Mutations in a minibinder against a Caballeronia DUF1488 domain-containing protein

Target sequence: MTFCQIMTSKPEINANISADSASVSFIALSRNNAIQCIITRKALEQCFWVPAGASDARLLKALLDGYERISARAHRKFLAHPASSIRLDVIDFAS

Starting binder, 71 residues: SVRERKRAFIREAREVLREIRRKGGDREKLRRYARQLRLILNALKNQRPSRNTLRQLRQMIERIARRVRAQ

The two are predicted to dock like this:
Amino acid sequence: MTFCQIMTSKPEINANISADSASVSFIALSRNNAIQCIITRKALEQCFWVPAGASDARLLKALLDGYERISARAHRKFLAHPASSIRLDVIDFAS
Amino acid sequence: SVRERKRAFIREAREVLREIRRKGGDREKLRRYARQLRLILNALKNQRPSRNTLRQLRQMIERIARRVRAQ
């Protein structure tokens, strides 16, 4: 039986890729906030191991795989700079 | 109206939570759906989401409902 709770299904998120495929919009949910977010393709390519020119499906997979980290950054940025939407780009994930 | 739409979304989310309980909520996937629905309910009831956010929250409820009903 040794099911692994750590091998759980990815969270259900509603992500939409922009018409020019340069960004992905999604909602970062927490008990305190529901934050409208946009993450750029460049951020996913440079910071989340997406190959340059990757398919839209690959972008969505990277967003889902990195959702906790991406969402946490969005919440921190929102708290520092409240806005109706939060844009996440490469600078937001620089080490 | 925005108020009436929010009430409808809340009602739908609560119905899906009841469906999860009827199906036995000890499966990992069903527990995850229930947690997400509770976050959505909190946003609808206690936060002031923009029109754009409301639309996306409704889409999330509808997707979860379809997944639960397919179980």
């Amino acid at each position: 039986m040794t099911f692994c709770q750590i091998m759980t299904s990815k969270p259900e998120i509603n992500a939409n890729i922009s018409a020019d495929s340069a960004s992905v919009s999604f909602i970062a949910l927490s008990r305190n906030n529901a934050i409208q977010c946009i993450i750029t393709r460049k951020a996913l390519e440079q910071c989340f191991w997406v190959p340059a020119g990757a398919s839209d499906a690959r972008l969505l997979k990277a967003l889902l795989d990195g959702y906790e980290r991406i969402s946490a950054r969005a919440h921190r940025k929102f708290l520092a700079h409240p806005a109706s939407s939060i844009r996440l780009d490469v600078i937001d994930f620089a080490s | 109206s925005v108020r009436e739409r929010k009430r409808a979304f809340i009602r739908e989310a609560r119905e899906v939570l009841r469906e999860i309980r009827r199906k036995g909520g000890d499966r990992e996937k069903l527990r995850r759906y229930a947690r997400q629905l509770r976050l959505i309910l909190n946003a609808l009831k206690n936060q002031r989401p923009s029109r754009n956010t409301l639309r996306q929250l409704r889409q999330m409820i509808e997707r979860i409902a379809r997944r639960v009903r397919a179980q």

The site on this DUF1488 protein comprised a loop around E12 and N14, and a stretch from I27 to Q36 in which two strands flanked a loop containing R31 and N32. Binder helices 2 and 3 surrounded the acidic target E12, while binder L39 and M60 lay against the hydrophobic target L29. All structures and binding effects described here came from computational prediction, not from experiment. Each round modified the current lead, the best design up to that point.

Round 1. T53->I replaced a threonine in binder helix 3 that grazed target I27, A34 and Q36. The variant was predicted to bind more tightly and became the current lead. Isoleucine touched the same residues just as lightly, but binder A43 now rested against target N33 and A34, and binder N46 hydrogen-bonded to target N32. A nonpolar side chain may have suited the surface around target I27 better than a hydroxyl did.

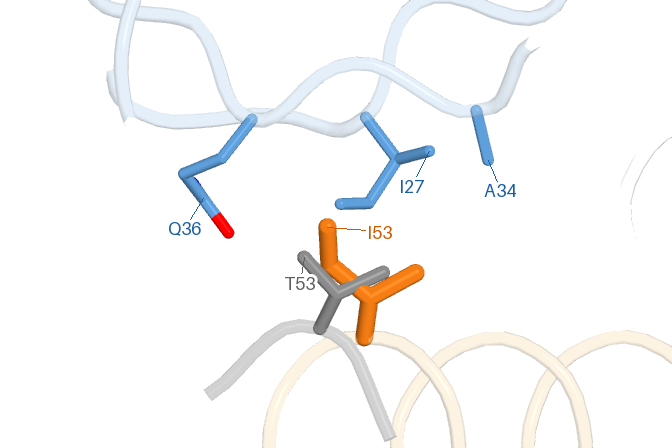
T53->I beside target I27, A34 and Q36, with the old side chain in gray, the new one in orange and target residues in blue. The close-ups each come from a single predicted structure, whose polar contacts are dashed; only those that persist from model to model count as bonds in the text.

Round 2. F9->Q was paired with N42->D. Binder F9, in helix 1, had no consistent target contact, and N42, in helix 2, hydrogen-bonded to the backbone of target R31. Predicted binding was far weaker, and both mutations were dropped. No reliable binding orientation emerged. Aspartate lacks asparagine's hydrogen-bond donor, and removing phenylalanine may have loosened the binder's fold, but the effects could not be separated.

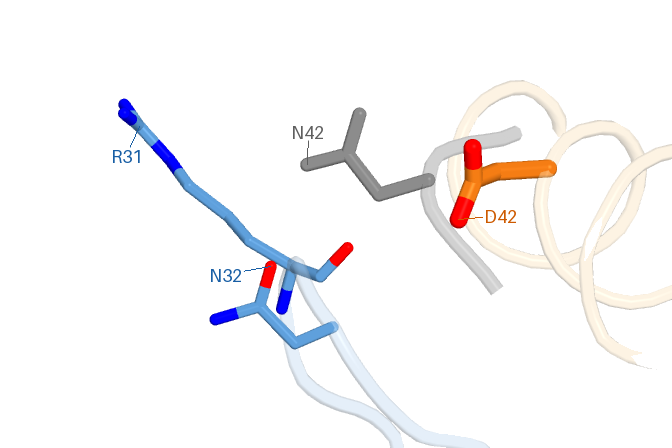
N42->D with target R31 and N32.

Round 3. A43->K put a long, positive side chain in binder helix 2, where alanine lay against target N33 and A34. The result was a large predicted loss, so alanine stayed. The binder could not be placed with confidence, possibly because lysine lacked room where the helix approached the target strand.

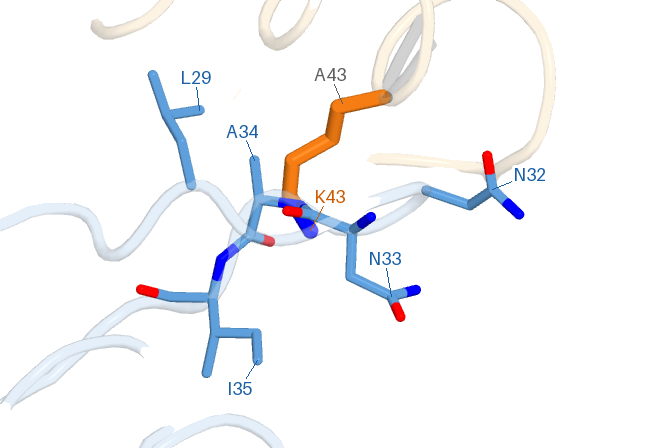
A43->K laid onto the earlier design's pose, with target L29, N32, N33, A34 and I35.

Round 4. A43->D gave the same binder position, facing target N33 and A34, a negative charge. Predicted affinity fell steeply, and the current lead stood. The complex was again uncertain. That opposite charges fared alike suggested a problem of bulk, or of burying any charge there.

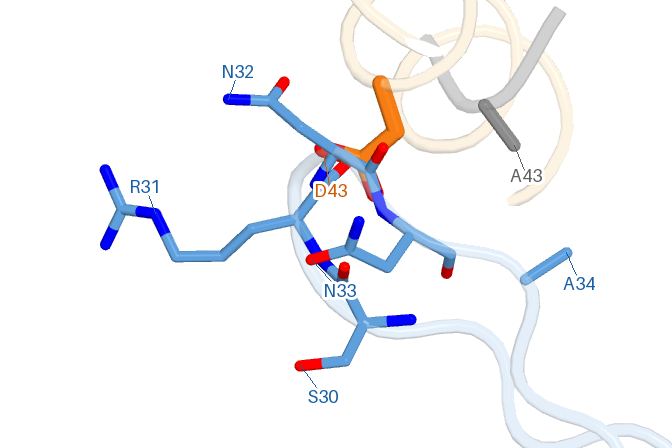
A43->D laid onto the earlier design's pose, with target S30, R31, N32, N33 and A34.

Round 5. P49->L replaced a proline in the loop between binder helices 2 and 3 that had no lasting contact with the target. The mutation was predicted to boost binding and was carried forward with I53. Leucine brushed target A34, and binder N42 settled against target N32, which lost its hydrogen bond to binder N46. The small nonpolar contact or the freer backbone may have helped.

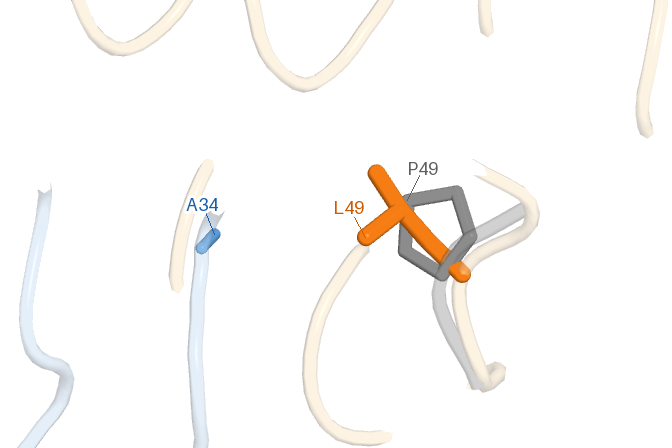
P49->L next to target A34.

Round 6. L57->Y and Q59->M altered binder helix 3, where L57 rested on target A34 and Q59 hydrogen-bonded to target N14. This variant was predicted to bind more weakly and was set aside. The binder shifted, with tyrosine lying against target I27 and A34, and methionine touching target N14 without a hydrogen bond. Either the larger ring or the missing polar interaction could have been responsible.

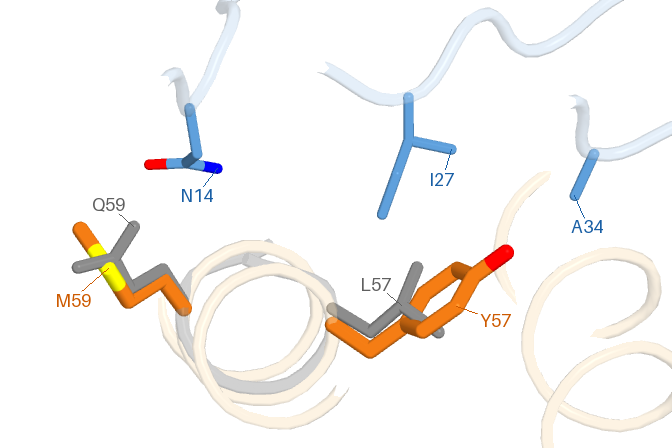
L57->Y and Q59->M, with the old binder laid onto the new pose, near target N14, I27 and A34.

Round 7. L39->F was combined with L49->R. Binder L39, in helix 2, lay across target L29, S30 and R31, while L49 just reached target A34. Predicted affinity dropped sharply, and both leucines were retained. With no dependable pose, the cause remained open: a rigid ring may have fitted poorly, or a charge may have disturbed the binder loop.

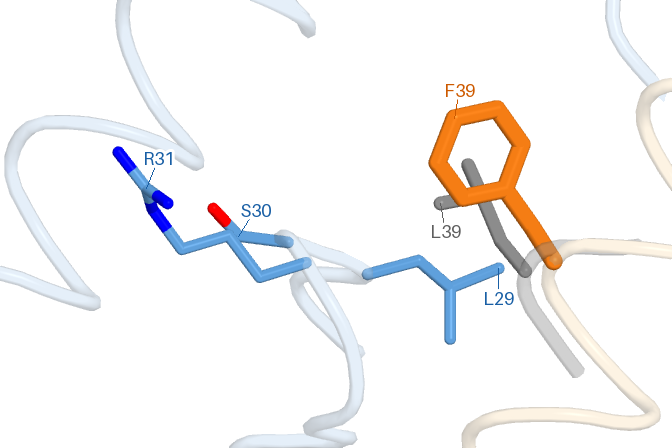
L39->F with target L29, S30 and R31.

Round 8. R32->A and L39->H both changed binder helix 2. R32 had hydrogen-bonded to the backbone of target S9 and lain along S9, K10 and P11, while L39 covered target L29 through R31. Predicted binding was weaker, and neither mutation was kept. Alanine scarcely reached target S9, histidine hydrogen-bonded to the backbone of target R31, and binder R35 lost a salt bridge to target E68. The new bond may have been a poor exchange for leucine's packing, although the alanine could also have contributed.

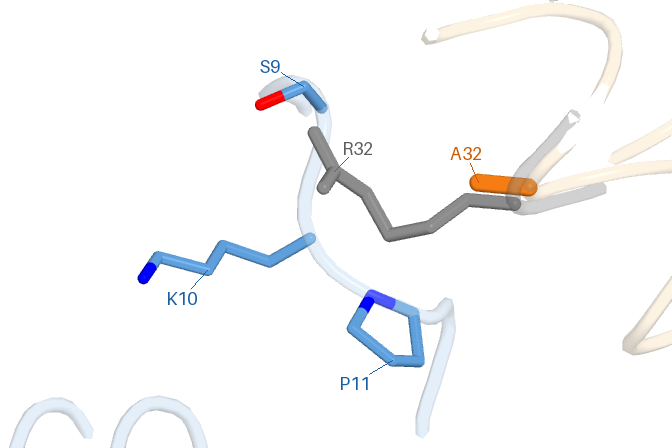
R32->A beside target S9, K10 and P11.

Round 9. L39->W and L49->I replaced the binder leucines that respectively covered target L29 through R31 and grazed target A34. The pair brought a predicted loss and was discarded. Tryptophan kept leucine's partners, but isoleucine had no consistent target contact. Binder A43 and L57 also came away from target A34, and binder N42 from target N32, suggesting that one or both mutations had loosened the neighbouring fit.

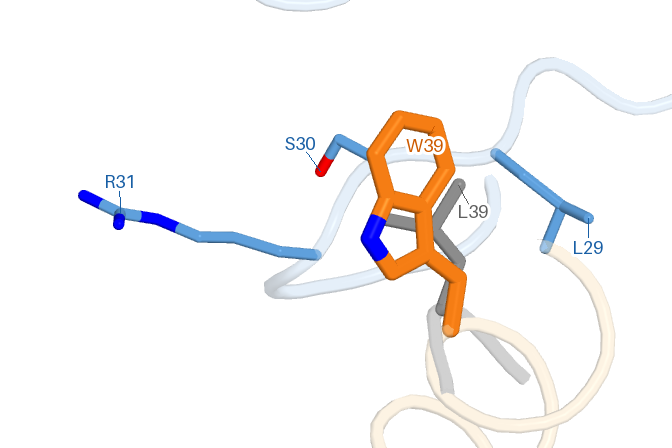
L39->W with target L29, S30 and R31.

Round 10. L39->Q alone made the binder side chain over target L29, S30 and R31 polar. It was predicted to diminish binding, so leucine remained. Glutamine touched target L29 and S30 but no longer R31, and the salt bridge from binder R35 to target E68 disappeared. Leucine's branched, nonpolar shape probably matched this patch better than an amide.

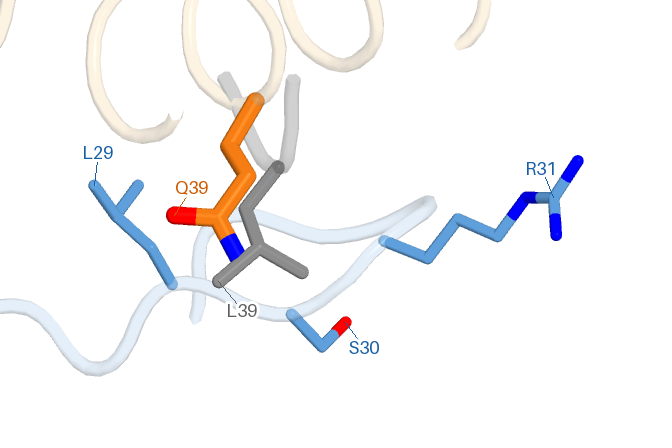
L39->Q with target L29, S30 and R31.

Round 11. R32->S shortened the binder arginine that ran along target S9, K10 and P11 and hydrogen-bonded to the S9 backbone. Predicted binding was essentially unchanged, and the current lead was kept. Serine made only glancing contact with target S9 and K10, implying that the arginine's interactions added little overall. This pointed toward histidine as the likelier cause in round 8.

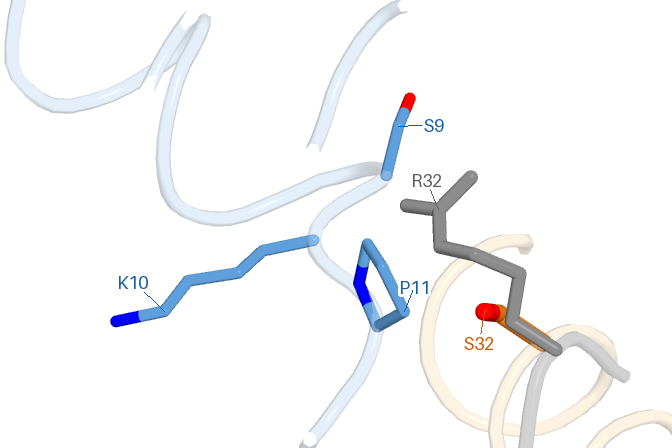
R32->S beside target S9, K10 and P11.

Round 12. R32->V came with R63->Y. Binder R32 lay along target S9 through P11, and R63, in helix 3, touched target Q5 and E12 and hydrogen-bonded to N14. The variant was predicted to bind far more weakly and was dropped. Valine touched only target S9, while tyrosine lay against target E12 and hydrogen-bonded to it instead of N14. Since serine had been tolerated at binder position 32, losing the positive R63 near target E12 was a plausible cause, though never tested alone.

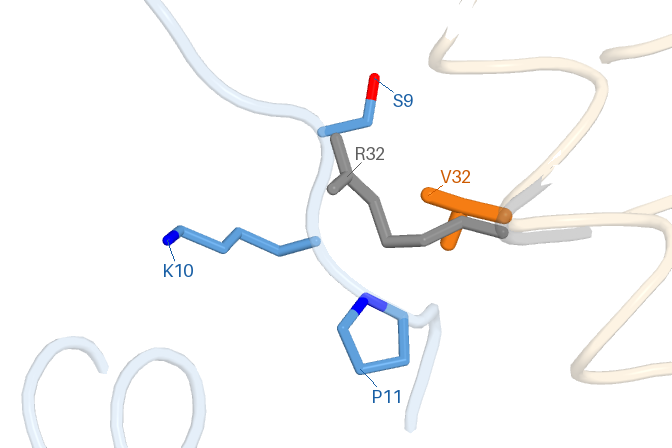
R32->V beside target S9, K10 and P11.

Round 13. L39->F was paired with R63->Q, changing the binder leucine over target L29 through R31 and the arginine beside target Q5, E12 and N14. A large predicted loss left the current lead in place. No trustworthy complex was obtained. Phenylalanine was common to this round and round 7, but removal of the positive charge could also have mattered.

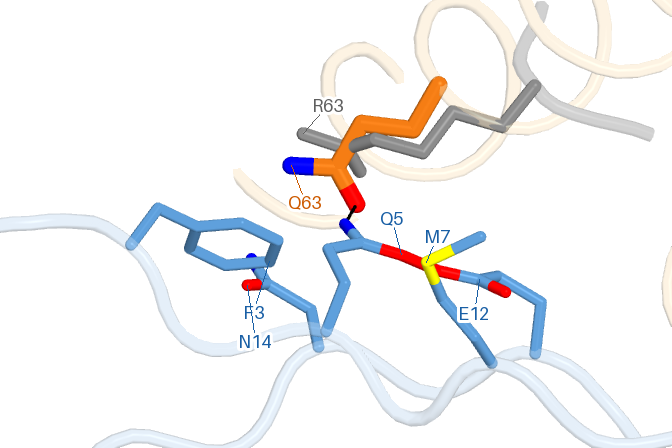
R63->Q among target F3, Q5, M7, E12 and N14.

Round 14. Q36->I and I40->Y modified binder helix 2. Binder Q36 had touched target P11 and E12 and hydrogen-bonded to the E12 backbone, and I40 had rested on target L29. Predicted affinity fell a long way, and the pair was rejected. The binder's placement was too uncertain for contacts to explain the result, though tyrosine might have crowded target L29.

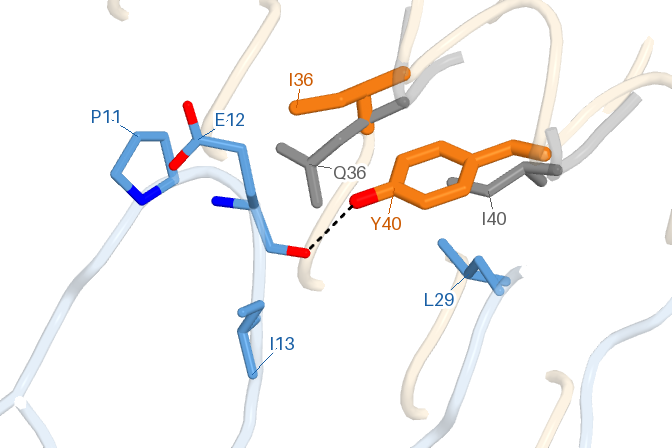
Q36->I and I40->Y with target P11, E12, I13 and L29.

Round 15. A43->S added a hydroxyl to the binder alanine facing target N33 and A34. Predicted binding weakened, though less than with lysine or aspartate, and alanine was retained. Serine hydrogen-bonded to the backbone of target A34, while binder N42 lost its packing against target N32. Together, the three substitutions suggested that a small, nonpolar side chain mattered more here than an added hydrogen bond.

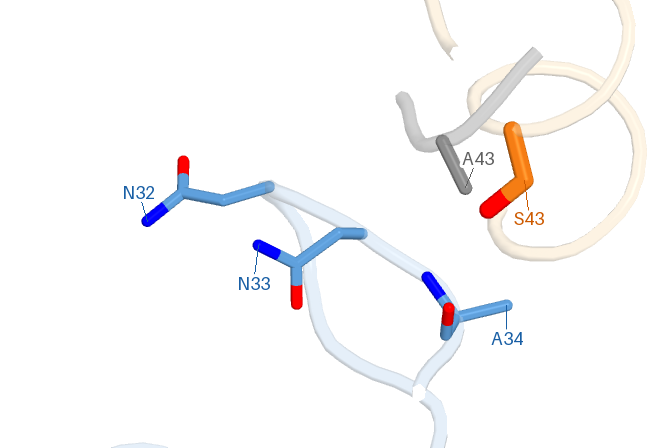
A43->S with target N32, N33 and A34.

Round 16. I40->F placed an aromatic ring where the binder isoleucine met target L29. The mutation was predicted to diminish binding greatly and was not adopted. Phenylalanine still touched target L29, but binder L57 left target A34 and binder R35 lost its salt bridge to target E68. The ring probably disturbed the seating of the helices, which would also fit the tyrosine result in round 14.

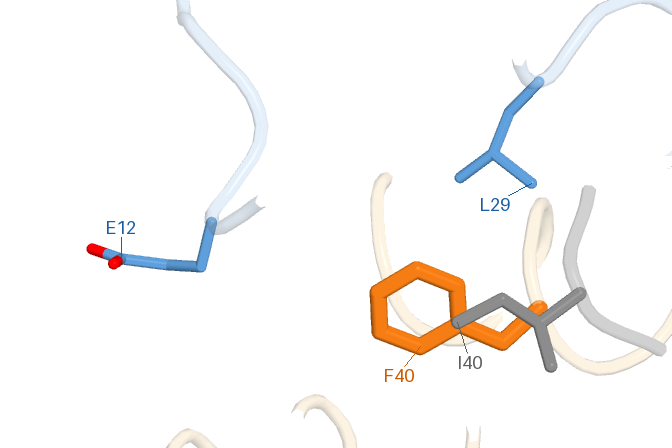
I40->F near target E12 and L29.

Round 17. Q36->T was combined with Q47->A. Binder Q36 touched target P11 and E12 and hydrogen-bonded to the E12 backbone, while Q47, in the binder loop, touched target N33 and hydrogen-bonded to the A34 backbone. Predicted affinity rose, making this the current lead. Both hydrogen bonds were gone, but threonine still met target E12 and alanine still met target N33. Binder R32 traded its packing against target S9 for a salt bridge with E12, and binder M60 reached target N14. Shorter side chains may have allowed a closer fit, though neither mutation could be credited alone.

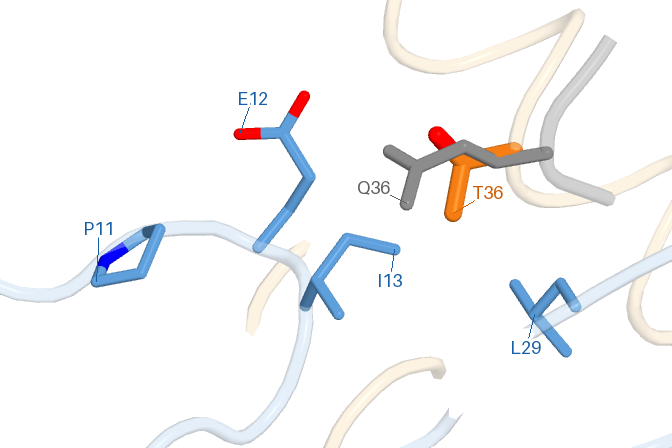
Q36->T with target P11, E12, I13 and L29.

The best design overall came from round 17 and carried Q36->T, Q47->A, P49->L and T53->I. It was predicted to bind far more tightly than the starting binder, with a confidently modelled interface.

Final binder: SVRERKRAFIREAREVLREIRRKGGDREKLRRYARTLRLILNALKNARLSRNILRQLRQMIERIARRVRAQ

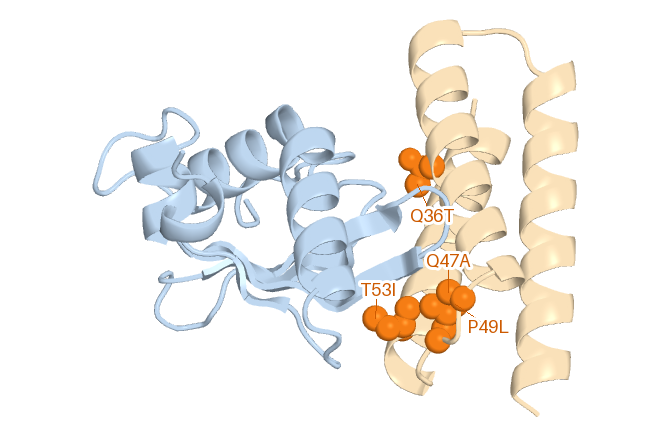
The whole final complex, with the target in pale blue, the binder in pale orange and side chains that differ from the start as orange spheres.

Against target L29, the predictions favored branched aliphatic side chains at binder positions 39 and 40. Along the target strand from N33 to Q36, they favored alanine at binder position 43, with the nonpolar A47, I53 and L57 alongside and leucine rather than proline at loop position 49. Around target E12, the preferred binder placed R32, Y33, a compact T36 and I64, although R32 had been replaceable by serine in an earlier lead. Binder Q56, Q59 and R63 supplied hydrogen bonds to target N14, binder N52 and Q56 bonded to target Q36, and binder R63 and R67 engaged the backbone of the target loop.

The predictions argued against charged or polar residues at binder position 43, an aromatic ring at 40 and glutamine at 39. Rings at 39 and replacement of L57, Q59 or R63 were also disfavored, but only as parts of paired mutations. Overall, they favored a close fit of compact, largely nonpolar side chains against the target strands over added bulk or extra backbone hydrogen bonds there.